Refining an antibody against a DUF3024 domain protein

Our target is a DUF3024 domain-containing protein from Saccharospirillum.

Target sequence: MSASVENPVTLPEFVRRQAEHSLARFLEHRRRGIELTGQLYKTALVIQQTTPHPLTRETVTLPIALLNWHEDRWRLYFRGTRGRWLRVPDSPELSRPEPLLDAVYDDQLGIFWRQ

Starting antibody Fv, numbered sequentially along each chain: VH: QVQLPESGPRLVKPSETLSLTCSVSGESIINYRNQWTWIRQHPGKGLEWIGNINGTGTTAYSPSLKTRLTISIDTSKNQFYLRLNSATAADTAVYYCAREREIRENGVNLGKVMDVWGQGTTVTVSS VL: DIVMTQSPLSLPVTPGEPASISCRSSQSLPESPFGNYVDWYLQKPGQSPQLLIYLASNRFSGVPDRFSGSGSGTYFTLKISRVEAEDVGVYYCMQSLQEPLTFGQGTKVEIK

Computed backbone of the complex, before any changes:
């Protein structure tokens, strides 16, 4: 099955391999007491955090960051209220995902990690 | 299947409080993927968003209505409510409740949509 | 508030022919990787609204593929490639970017 304008484009093979490698390394650097997962979906690298629901105490998995491959560059998104994906202000567009993943890890603006 | 019947008085006198109930069946009202929404449609006109509430009680209100508006939730009854104080004829409308739900593919959240709507209930504000 | 303006407001159609409805936002809407924050609803006569298209171009489950959506920035379009009699009703665009959520005025589609 091939990609089209109405279907999401998948990552080029080189880019997919880079993203998988970078994601694996990123997940090795998790913060204490925070359970992280990640996955590739279409052209996006999605980072998720696991946290207890405040009322039910059930474990929920919440997306916190997304890197999207667009026009040969990675773009960094955060999750706003209402569950919207929004561009991180002043974030560069880069050919490699690692510096953007570093920005997620550092979270200098306090916009990715959930309590 | 999930259903959202609306209920409440069909006639409200001016200056009184318009009160409606949405009864949620087929799933828990505290499901973290959902928000619960009130929408109205004035006679012969389009749709107007009123506000919403999530399972933990966090609300958002239309600015034009917020001084008169309360949306609340009762998790034990699996219901959420609309209260609009100081009703006027301009509040005459069909009122809908709707579920705003996360759309997910392979566990990835794409966005939120109003995918289930109640049948609507007509409220007339008249002497 | 973001104002959504639909055109046309009334659209008489002949079955089998294409139809197009446009929606313009009062401000540019930022794009997510999964689409723009505009949804389309259809309200058939005597019924509640039903979702057709989300994030500008994604068909909701069960929606026929004759419906398609597109657009970015301030201009969005819903197209019906071959109108059927069951497609009559009022079509609404809605921006889902920010509260208050706002609908266009509606486009009434009816058979000539």
């Amino acid at each position: 099955m091939s990609a089209s304008v109405e279907n999401p484009v998948t990552l080029p093979e080189f880019v997919r391999r880079q993203a998988e490698h970078s994601l694996a390394r990123f997940l090795e650097h998790r913060r204490r007491g925070i359970e992280l997962t990640g996955q590739l979906y279409k052209t996006a690298l999605v980072i998720q955090q696991t946290t207890p629901h405040p009322l039910t105490r059930e474990t929920v998995t919440l997306p916190i960051a997304l890197l999207n491959w667009h026009e040969d560059r990675w773009r960094l998104y955060f999750r706003g209220t209402r569950g919207r994906w929004l561009r991180v202000p002043d974030s560069p567009e880069l050919s490699r995902p690692e510096p953007l993943l570093d920005a997620v890890y550092d979270d200098q603006l306090g916009i990715f990690w959930r309590q | 299947q999930v259903q959202l019947p609306e209920s409440g008085p069909r006639l409200v006198k001016p200056s009184e409080t318009l009160s409606l109930t949405c009864s949620v069946s087929g799933e828990s009202i505290i499901n973290y993927r959902n928000q619960w929404t009130w929408i109205r449609q004035h006679p012969g006109k389009g749709l107007e968003w009123i506000g919403n509430i999530n399972g933990t009680g966090t609300t958002a209100y239309s600015p034009s209505l917020k001084t008169r508006l309360t949306i609340s939730i009762d998790t034990s009854k699996n219901q959420f409510y609309l209260r609009l104080n100081s009703a006027t004829a301009a509040d005459t409308a069909v009122y809908y409740c709707a579920r705003e739900r996360e759309i997910r593919e392979n566990g990835v959240n794409l966005g939120k949509v109003m995918d289930v709507w109640g049948q609507g209930t007509t409220v007339t504000v008249s002497s | 508030d973001i104002v959504m303006t639909q055109s046309p407001l009334s659209l008489p159609v002949t079955p089998g022919e294409p139809a197009s409805i446009s929606c313009r936002s009062s401000q540019s809407l930022p794009e997510s990787p999964f689409g723009n924050y505009v949804d389309w609803y259809l309200q058939k006569p005597g019924q509640s609204p039903q979702l057709l298209i989300y994030l500008a171009s994604n068909r909701f489950s069960g929606v026929p593929d004759r419906f398609s959506g597109s657009g970015s920035g301030t201009y969005f379009t819903l197209k019906i490639s071959r109108v059927e009699a069951e497609d009559v009703g009022v079509y609404y665009c809605m921006q889902s970017l920010q509260e208050p959520l706002t609908f266009g005025q509606g486009t009434k589609v009816e058979i000539k």

Every structure and every effect on binding here is a computed prediction, and none has been measured.

We begin with heavy Glu105→Val and heavy Gly107→Asp, both in CDR-H3. Predicted affinity is essentially unchanged. Valine still rests against the target's Tyr41, but gives up glutamate's hydrogen bond to it and the salt bridge to target Lys42. The aspartate keeps glycine's backbone hydrogen bond to target Gln48. The lost polar links seem dispensable, at least in this pairing, and we keep the starting antibody as the parent, the best design so far.

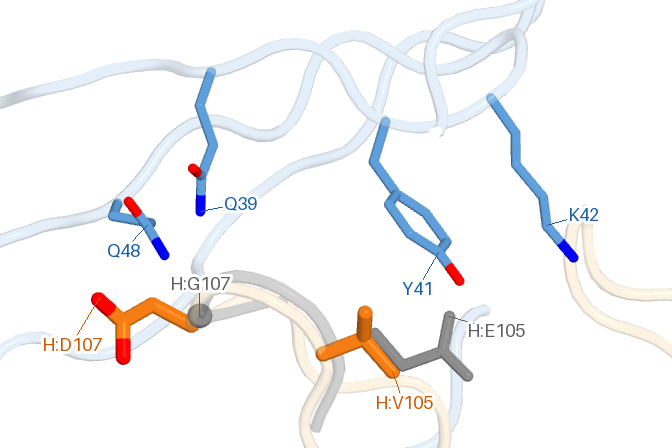
Heavy Glu105→Val and Gly107→Asp near target Gln39, Tyr41, Lys42 and Gln48, with old side chains gray, new ones orange and target residues blue. Throughout, dashed lines are the polar contacts of just the one model drawn; the text counts only contacts that most of the models share.

Next come heavy Ile30→Thr in CDR-H1 and light Pro33→Ile in CDR-L1. This design ranks lower. Heavy 30 trades its contact with target Thr56 for a backbone hydrogen bond to target His53. Light 33 still meets the target's Leu66, Asn68 and Tyr77, but nearby light Tyr37 loses its hydrogen bond to the backbone of target Trp85. Perhaps proline's rigid ring helps shape this loop. The parent stays.

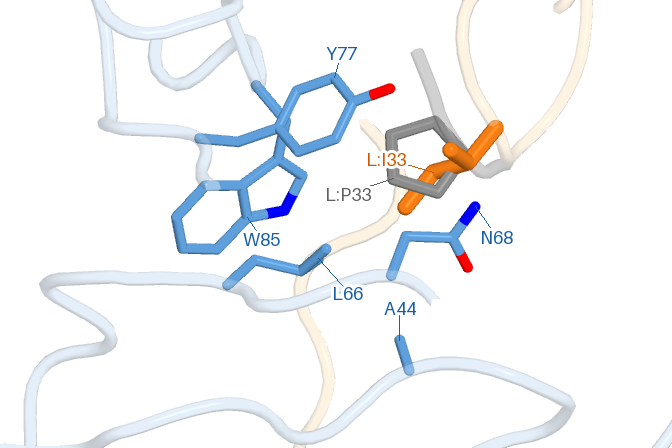
Light Pro33→Ile with target Ala44, Leu66, Asn68, Tyr77 and Trp85.

Now take heavy Asn109→Ser in CDR-H3 with light Leu101→Gln in CDR-L3. Predicted affinity increases. Asparagine leaned against the target's Arg79; the smaller serine hydrogen-bonds to it, contacts target Pro63 and preserves the backbone bond to target Trp85. Glutamine lies against target Arg82 as leucine did, offering a polar partner for that charged group. Either replacement could be responsible, and both enter the new parent.

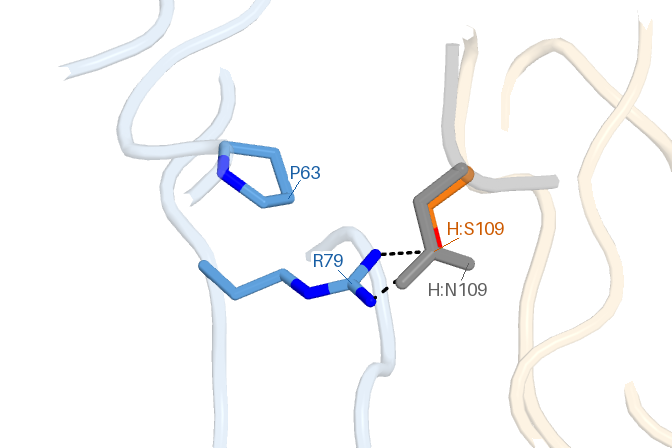
Heavy Asn109→Ser with target Pro63 and Arg79.

With heavy Gly107→Ser and light Phe34→Thr, predicted affinity decreases. Heavy 107 only grazes target Gln39 and Gln48, before and after. The clearer change is in CDR-L1, where phenylalanine spans the target's Tyr41, Ala44, Leu66 and Trp85, and threonine reaches only Tyr41 and Trp85. A short side chain probably leaves this hydrophobic patch underfilled, so we return to the parent.

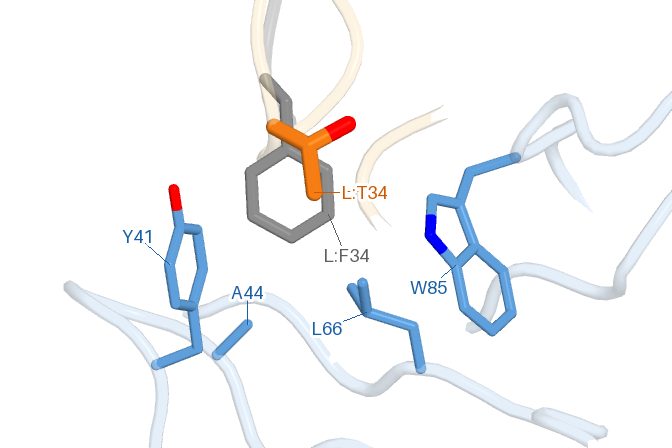
Light Phe34→Thr with target Tyr41, Ala44, Leu66 and Trp85.

The next design carries heavy Ser109→Arg and light Gln101→Lys. It ranks far lower and is dropped. The model cannot place the antibody reliably, so there are no new contacts to read. In the parent, though, these positions face the target's Arg79 and Arg82, and bringing long, positive side chains toward arginines plausibly causes both repulsion and crowding.

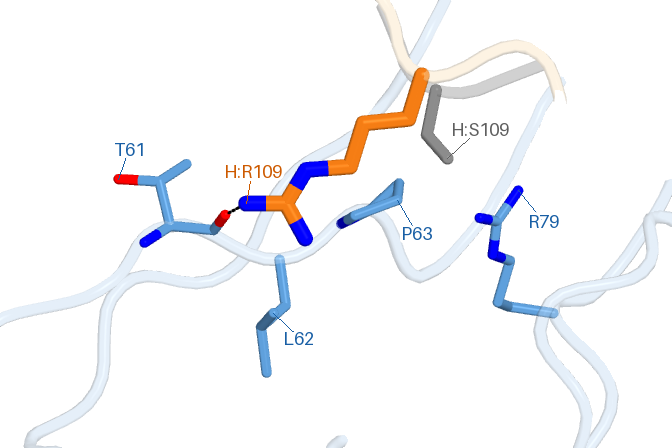
Heavy Ser109→Arg with target Thr61, Leu62, Pro63 and Arg79.

What about heavy Arg104→Gln with light Tyr37→Glu? Predicted affinity decreases. Heavy 104 loses only a faint contact with target Gln48. The glutamate forms a salt bridge with target Arg84, as does light Asp39, but tyrosine's hydrogen bond to the target's Trp85 backbone disappears. Light Leu97 also loses its backbone bond to Arg84, and light Glu99 its salt bridge to target Arg82. The new charge pairs apparently do not repay the rearrangement, and the parent stands.

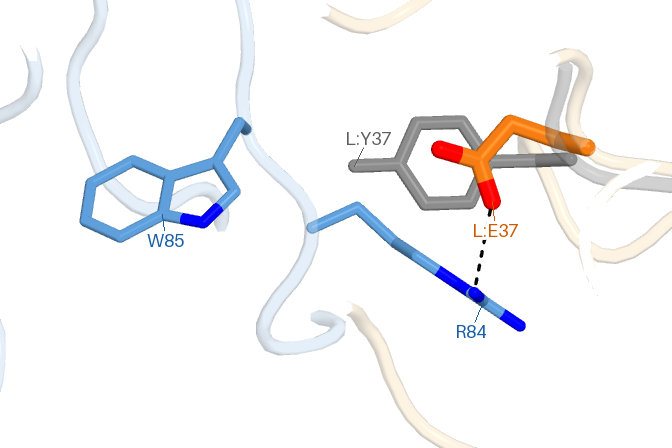
Light Tyr37→Glu with target Arg84 and Trp85.

We turn to heavy Tyr32→Gly in CDR-H1 and heavy Gly55→Val in CDR-H2. The pair ranks below the parent and is set aside. Tyrosine covers the target's His53, Val60 and Leu62 and hydrogen-bonds to its Thr61 backbone; glycine offers just a backbone bond to His53. Valine gains contact with target Leu55, and heavy Arg33 with Leu62, but these probably cannot substitute for the aromatic ring.

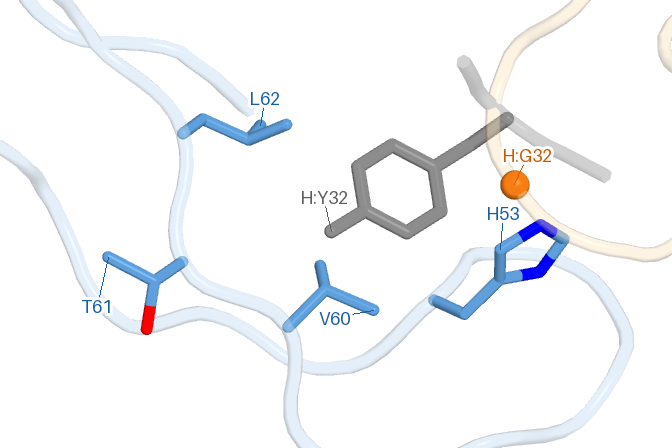
Heavy Tyr32→Gly with target His53, Val60, Thr61 and Leu62.

Consider heavy Thr56→Ile in CDR-H2 and heavy Lys112→Leu in CDR-H3. Predicted affinity increases, and this design becomes the parent. Threonine touched the target's Leu55, whereas isoleucine covers both Pro54 and Leu55, a good match for that nonpolar loop. Leucine keeps lysine's contact with target Arg82 and adds target Gly83, while removing a positive charge from beside an arginine. Both explanations are reasonable, and we cannot separate them.

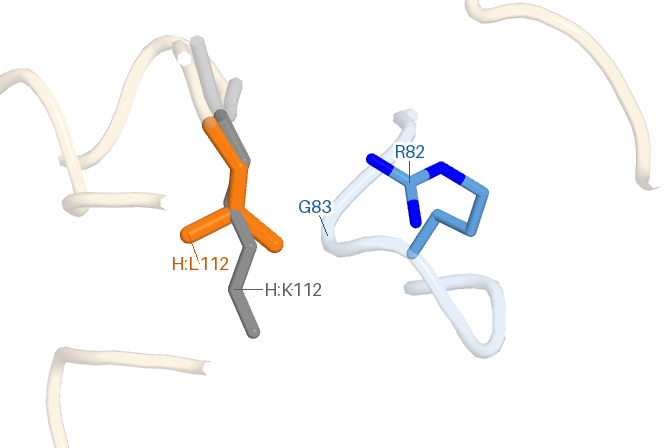
Heavy Lys112→Leu with target Arg82 and Gly83.

Heavy Leu110→Tyr and light Tyr37→His come next, and the design ranks about level with the parent. The new CDR-H3 tyrosine keeps leucine's contact with target Tyr41 and adds hydrogen bonds to it and to target Lys42. The histidine, however, only brushes target Arg84, Trp85 and Leu86, giving up the old ring's close contact and hydrogen bond. Gain and loss may cancel. Neither replacement is kept.

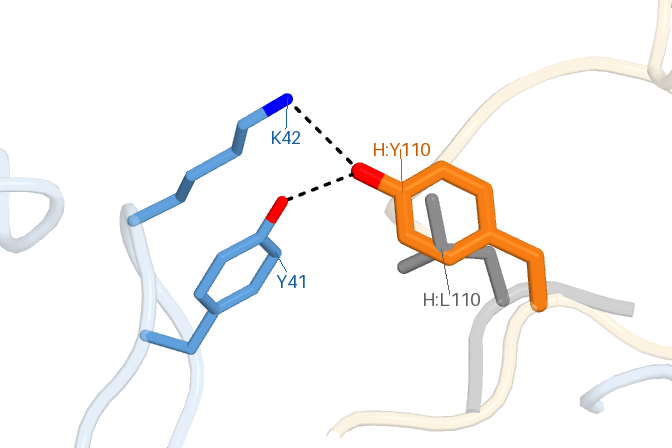
Heavy Leu110→Tyr with target Tyr41 and Lys42.

When we combine heavy Leu110→Pro with light Gln98→Tyr in CDR-L3, predicted affinity decreases. Light 98 remains at the fringe of target Arg84. Proline loses leucine's contact with target Tyr41 and merely skims target Gly83 and Trp85. It also constrains the backbone next to heavy Ser109, which may suit this loop poorly. A few contacts appear elsewhere, but the parent stays ahead.

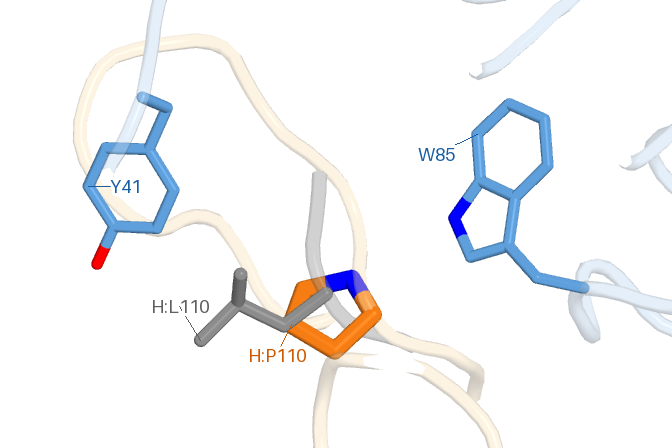
Heavy Leu110→Pro with target Tyr41 and Trp85.

Another design pairs heavy Tyr32→Lys with heavy Gly55→Pro. Predicted affinity decreases sharply. Yet lysine still reaches the target's His53, Val60 and Leu62, and proline, like glycine, hardly meets target Leu55, so these contacts do not explain the drop. A charge on a largely nonpolar patch, or a proline straining CDR-H2, could be the cost. We discard both.

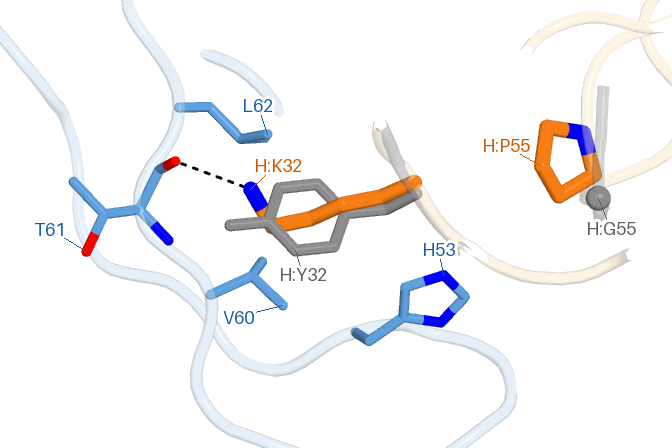
Heavy Tyr32→Lys and Gly55→Pro with target His53, Val60, Thr61 and Leu62.

Now we try light Pro33→Phe and light Glu99→Asn. This ranks far below the parent, which we retain. The phenylalanine keeps target Leu66 and Asn68 but leaves Tyr77 for Tyr41 and Ala44. Meanwhile light Phe34 loses Ala44 and heavy Leu110 loses Tyr41, suggesting that the new ring crowds its neighbors. In CDR-L3, asparagine removes a negative charge and most of the contact with target Arg82, which may add to the damage.

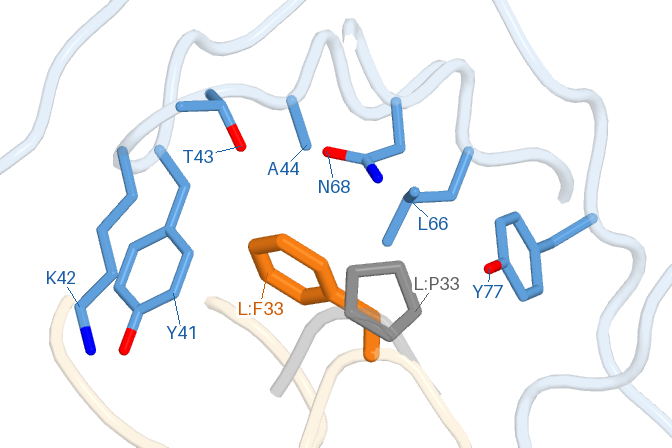
Light Pro33→Phe with target Tyr41, Lys42, Thr43, Ala44, Leu66, Asn68 and Tyr77.

For heavy Glu100→Val with light Ser96→Thr, predicted affinity holds about steady. Valine gives up the CDR-H3 glutamate's salt bridge to target Arg82, light 96 stays marginal beside target Arg84, and heavy Asn106 picks up target Pro8. That particular salt bridge seems to contribute little overall, and the parent is unchanged.

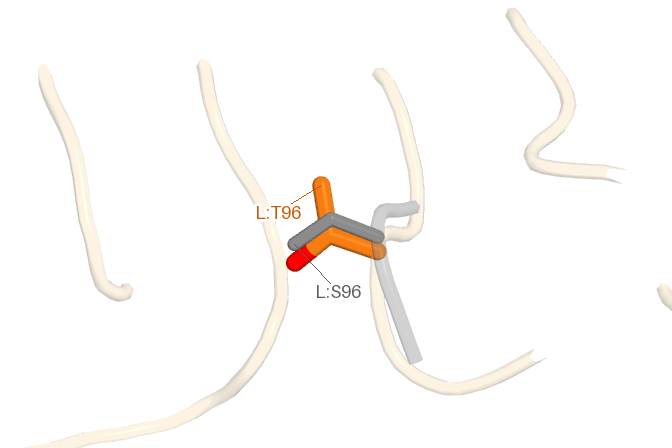
Light Ser96→Thr, with no target residue near enough to be drawn.

Then we have heavy Glu102→Trp in CDR-H3 and light Gln101→Ser. Predicted affinity decreases greatly, and neither goes forward. Tryptophan spreads across the target's Pro63, Arg79 and Gly83, but the salt bridge to Arg79 is gone, as is heavy Ser109's hydrogen bond to it. Light 101 keeps a hydrogen bond to target Arg82 but no longer lies along it. Extra bulk appears a poor exchange for the polar network around Arg79.

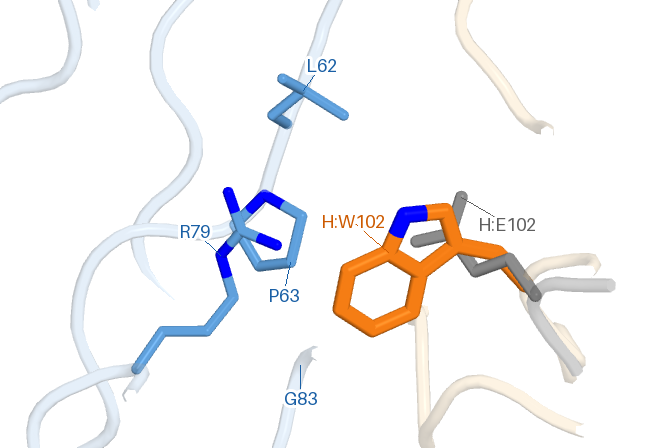
Heavy Glu102→Trp with target Leu62, Pro63, Arg79 and Gly83.

Now look at heavy Glu100→Asp and heavy Gly111→Thr, both in CDR-H3. The design ranks higher, and both replacements are carried forward. The shorter aspartate keeps the salt bridge to target Arg82 and now also nestles against it. Threonine makes only glancing contacts, but its neighbors heavy Ser109 and Leu112 gain backbone hydrogen bonds to target Arg79 and Arg82, respectively. Since valine at heavy 100 was tolerated, better seating of the loop may matter more than the charge.

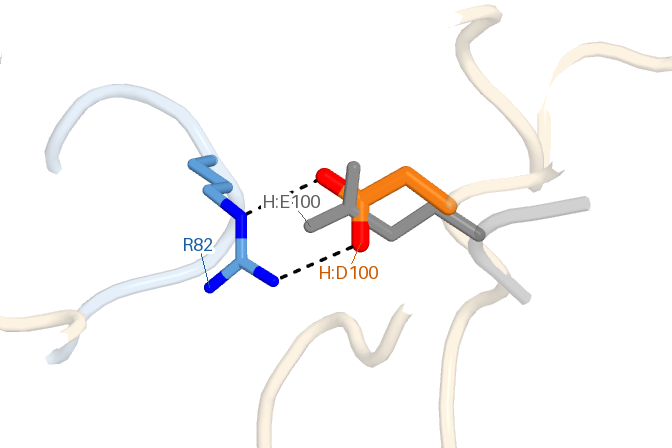
Heavy Glu100→Asp with target Arg82.

That design is our best overall. It carries heavy Ile56, Asp100, Ser109, Thr111 and Leu112 with light Gln101, ranks far above the start, and has a confidently predicted interface.

Final sequence: VH: QVQLPESGPRLVKPSETLSLTCSVSGESIINYRNQWTWIRQHPGKGLEWIGNINGIGTTAYSPSLKTRLTISIDTSKNQFYLRLNSATAADTAVYYCARDREIRENGVSLTLVMDVWGQGTTVTVSS VL: DIVMTQSPLSLPVTPGEPASISCRSSQSLPESPFGNYVDWYLQKPGQSPQLLIYLASNRFSGVPDRFSGSGSGTYFTLKISRVEAEDVGVYYCMQSLQEPQTFGQGTKVEIK

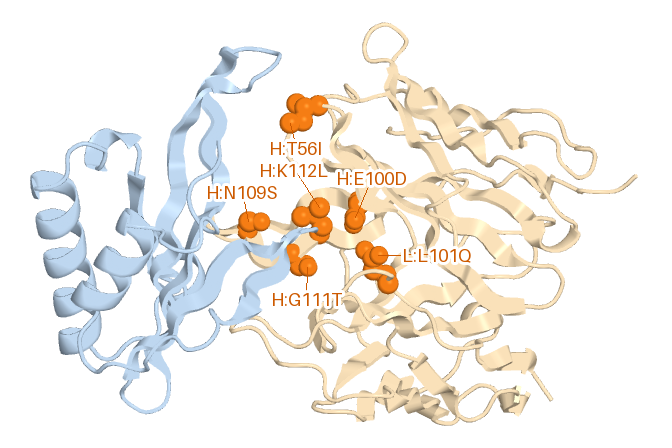
The final complex, with the target pale blue, the antibody pale orange and side chains that differ from the start as orange spheres.

So what does this target want? The replacements all came in pairs, so each preference is an inference. Around the target's Arg79 and Arg82, the predictions favor compact acidic or neutral partners: glutamate at heavy 102, serine at heavy 109, aspartate with threonine at heavy 100 and 111, leucine at heavy 112 and glutamine at light 101. They disfavor adding positive charge there, or trading heavy Glu102 for a bulky ring.

On the target's nonpolar surfaces, the predictions favor heavy Tyr32 over His53, Val60 and Leu62, heavy Ile56 over Pro54 and Leu55, and light Phe34 among Tyr41, Leu66 and Trp85. Light Pro33 is preferred beside the target's Leu66, Asn68 and Tyr77, and light Tyr37 suits its Arg84 and Trp85. Heavy Val108, never varied, also supports the interface at target Tyr41. The predictions argue against shrinking or charging those aromatic side chains, enlarging light Pro33, or putting proline at heavy 110.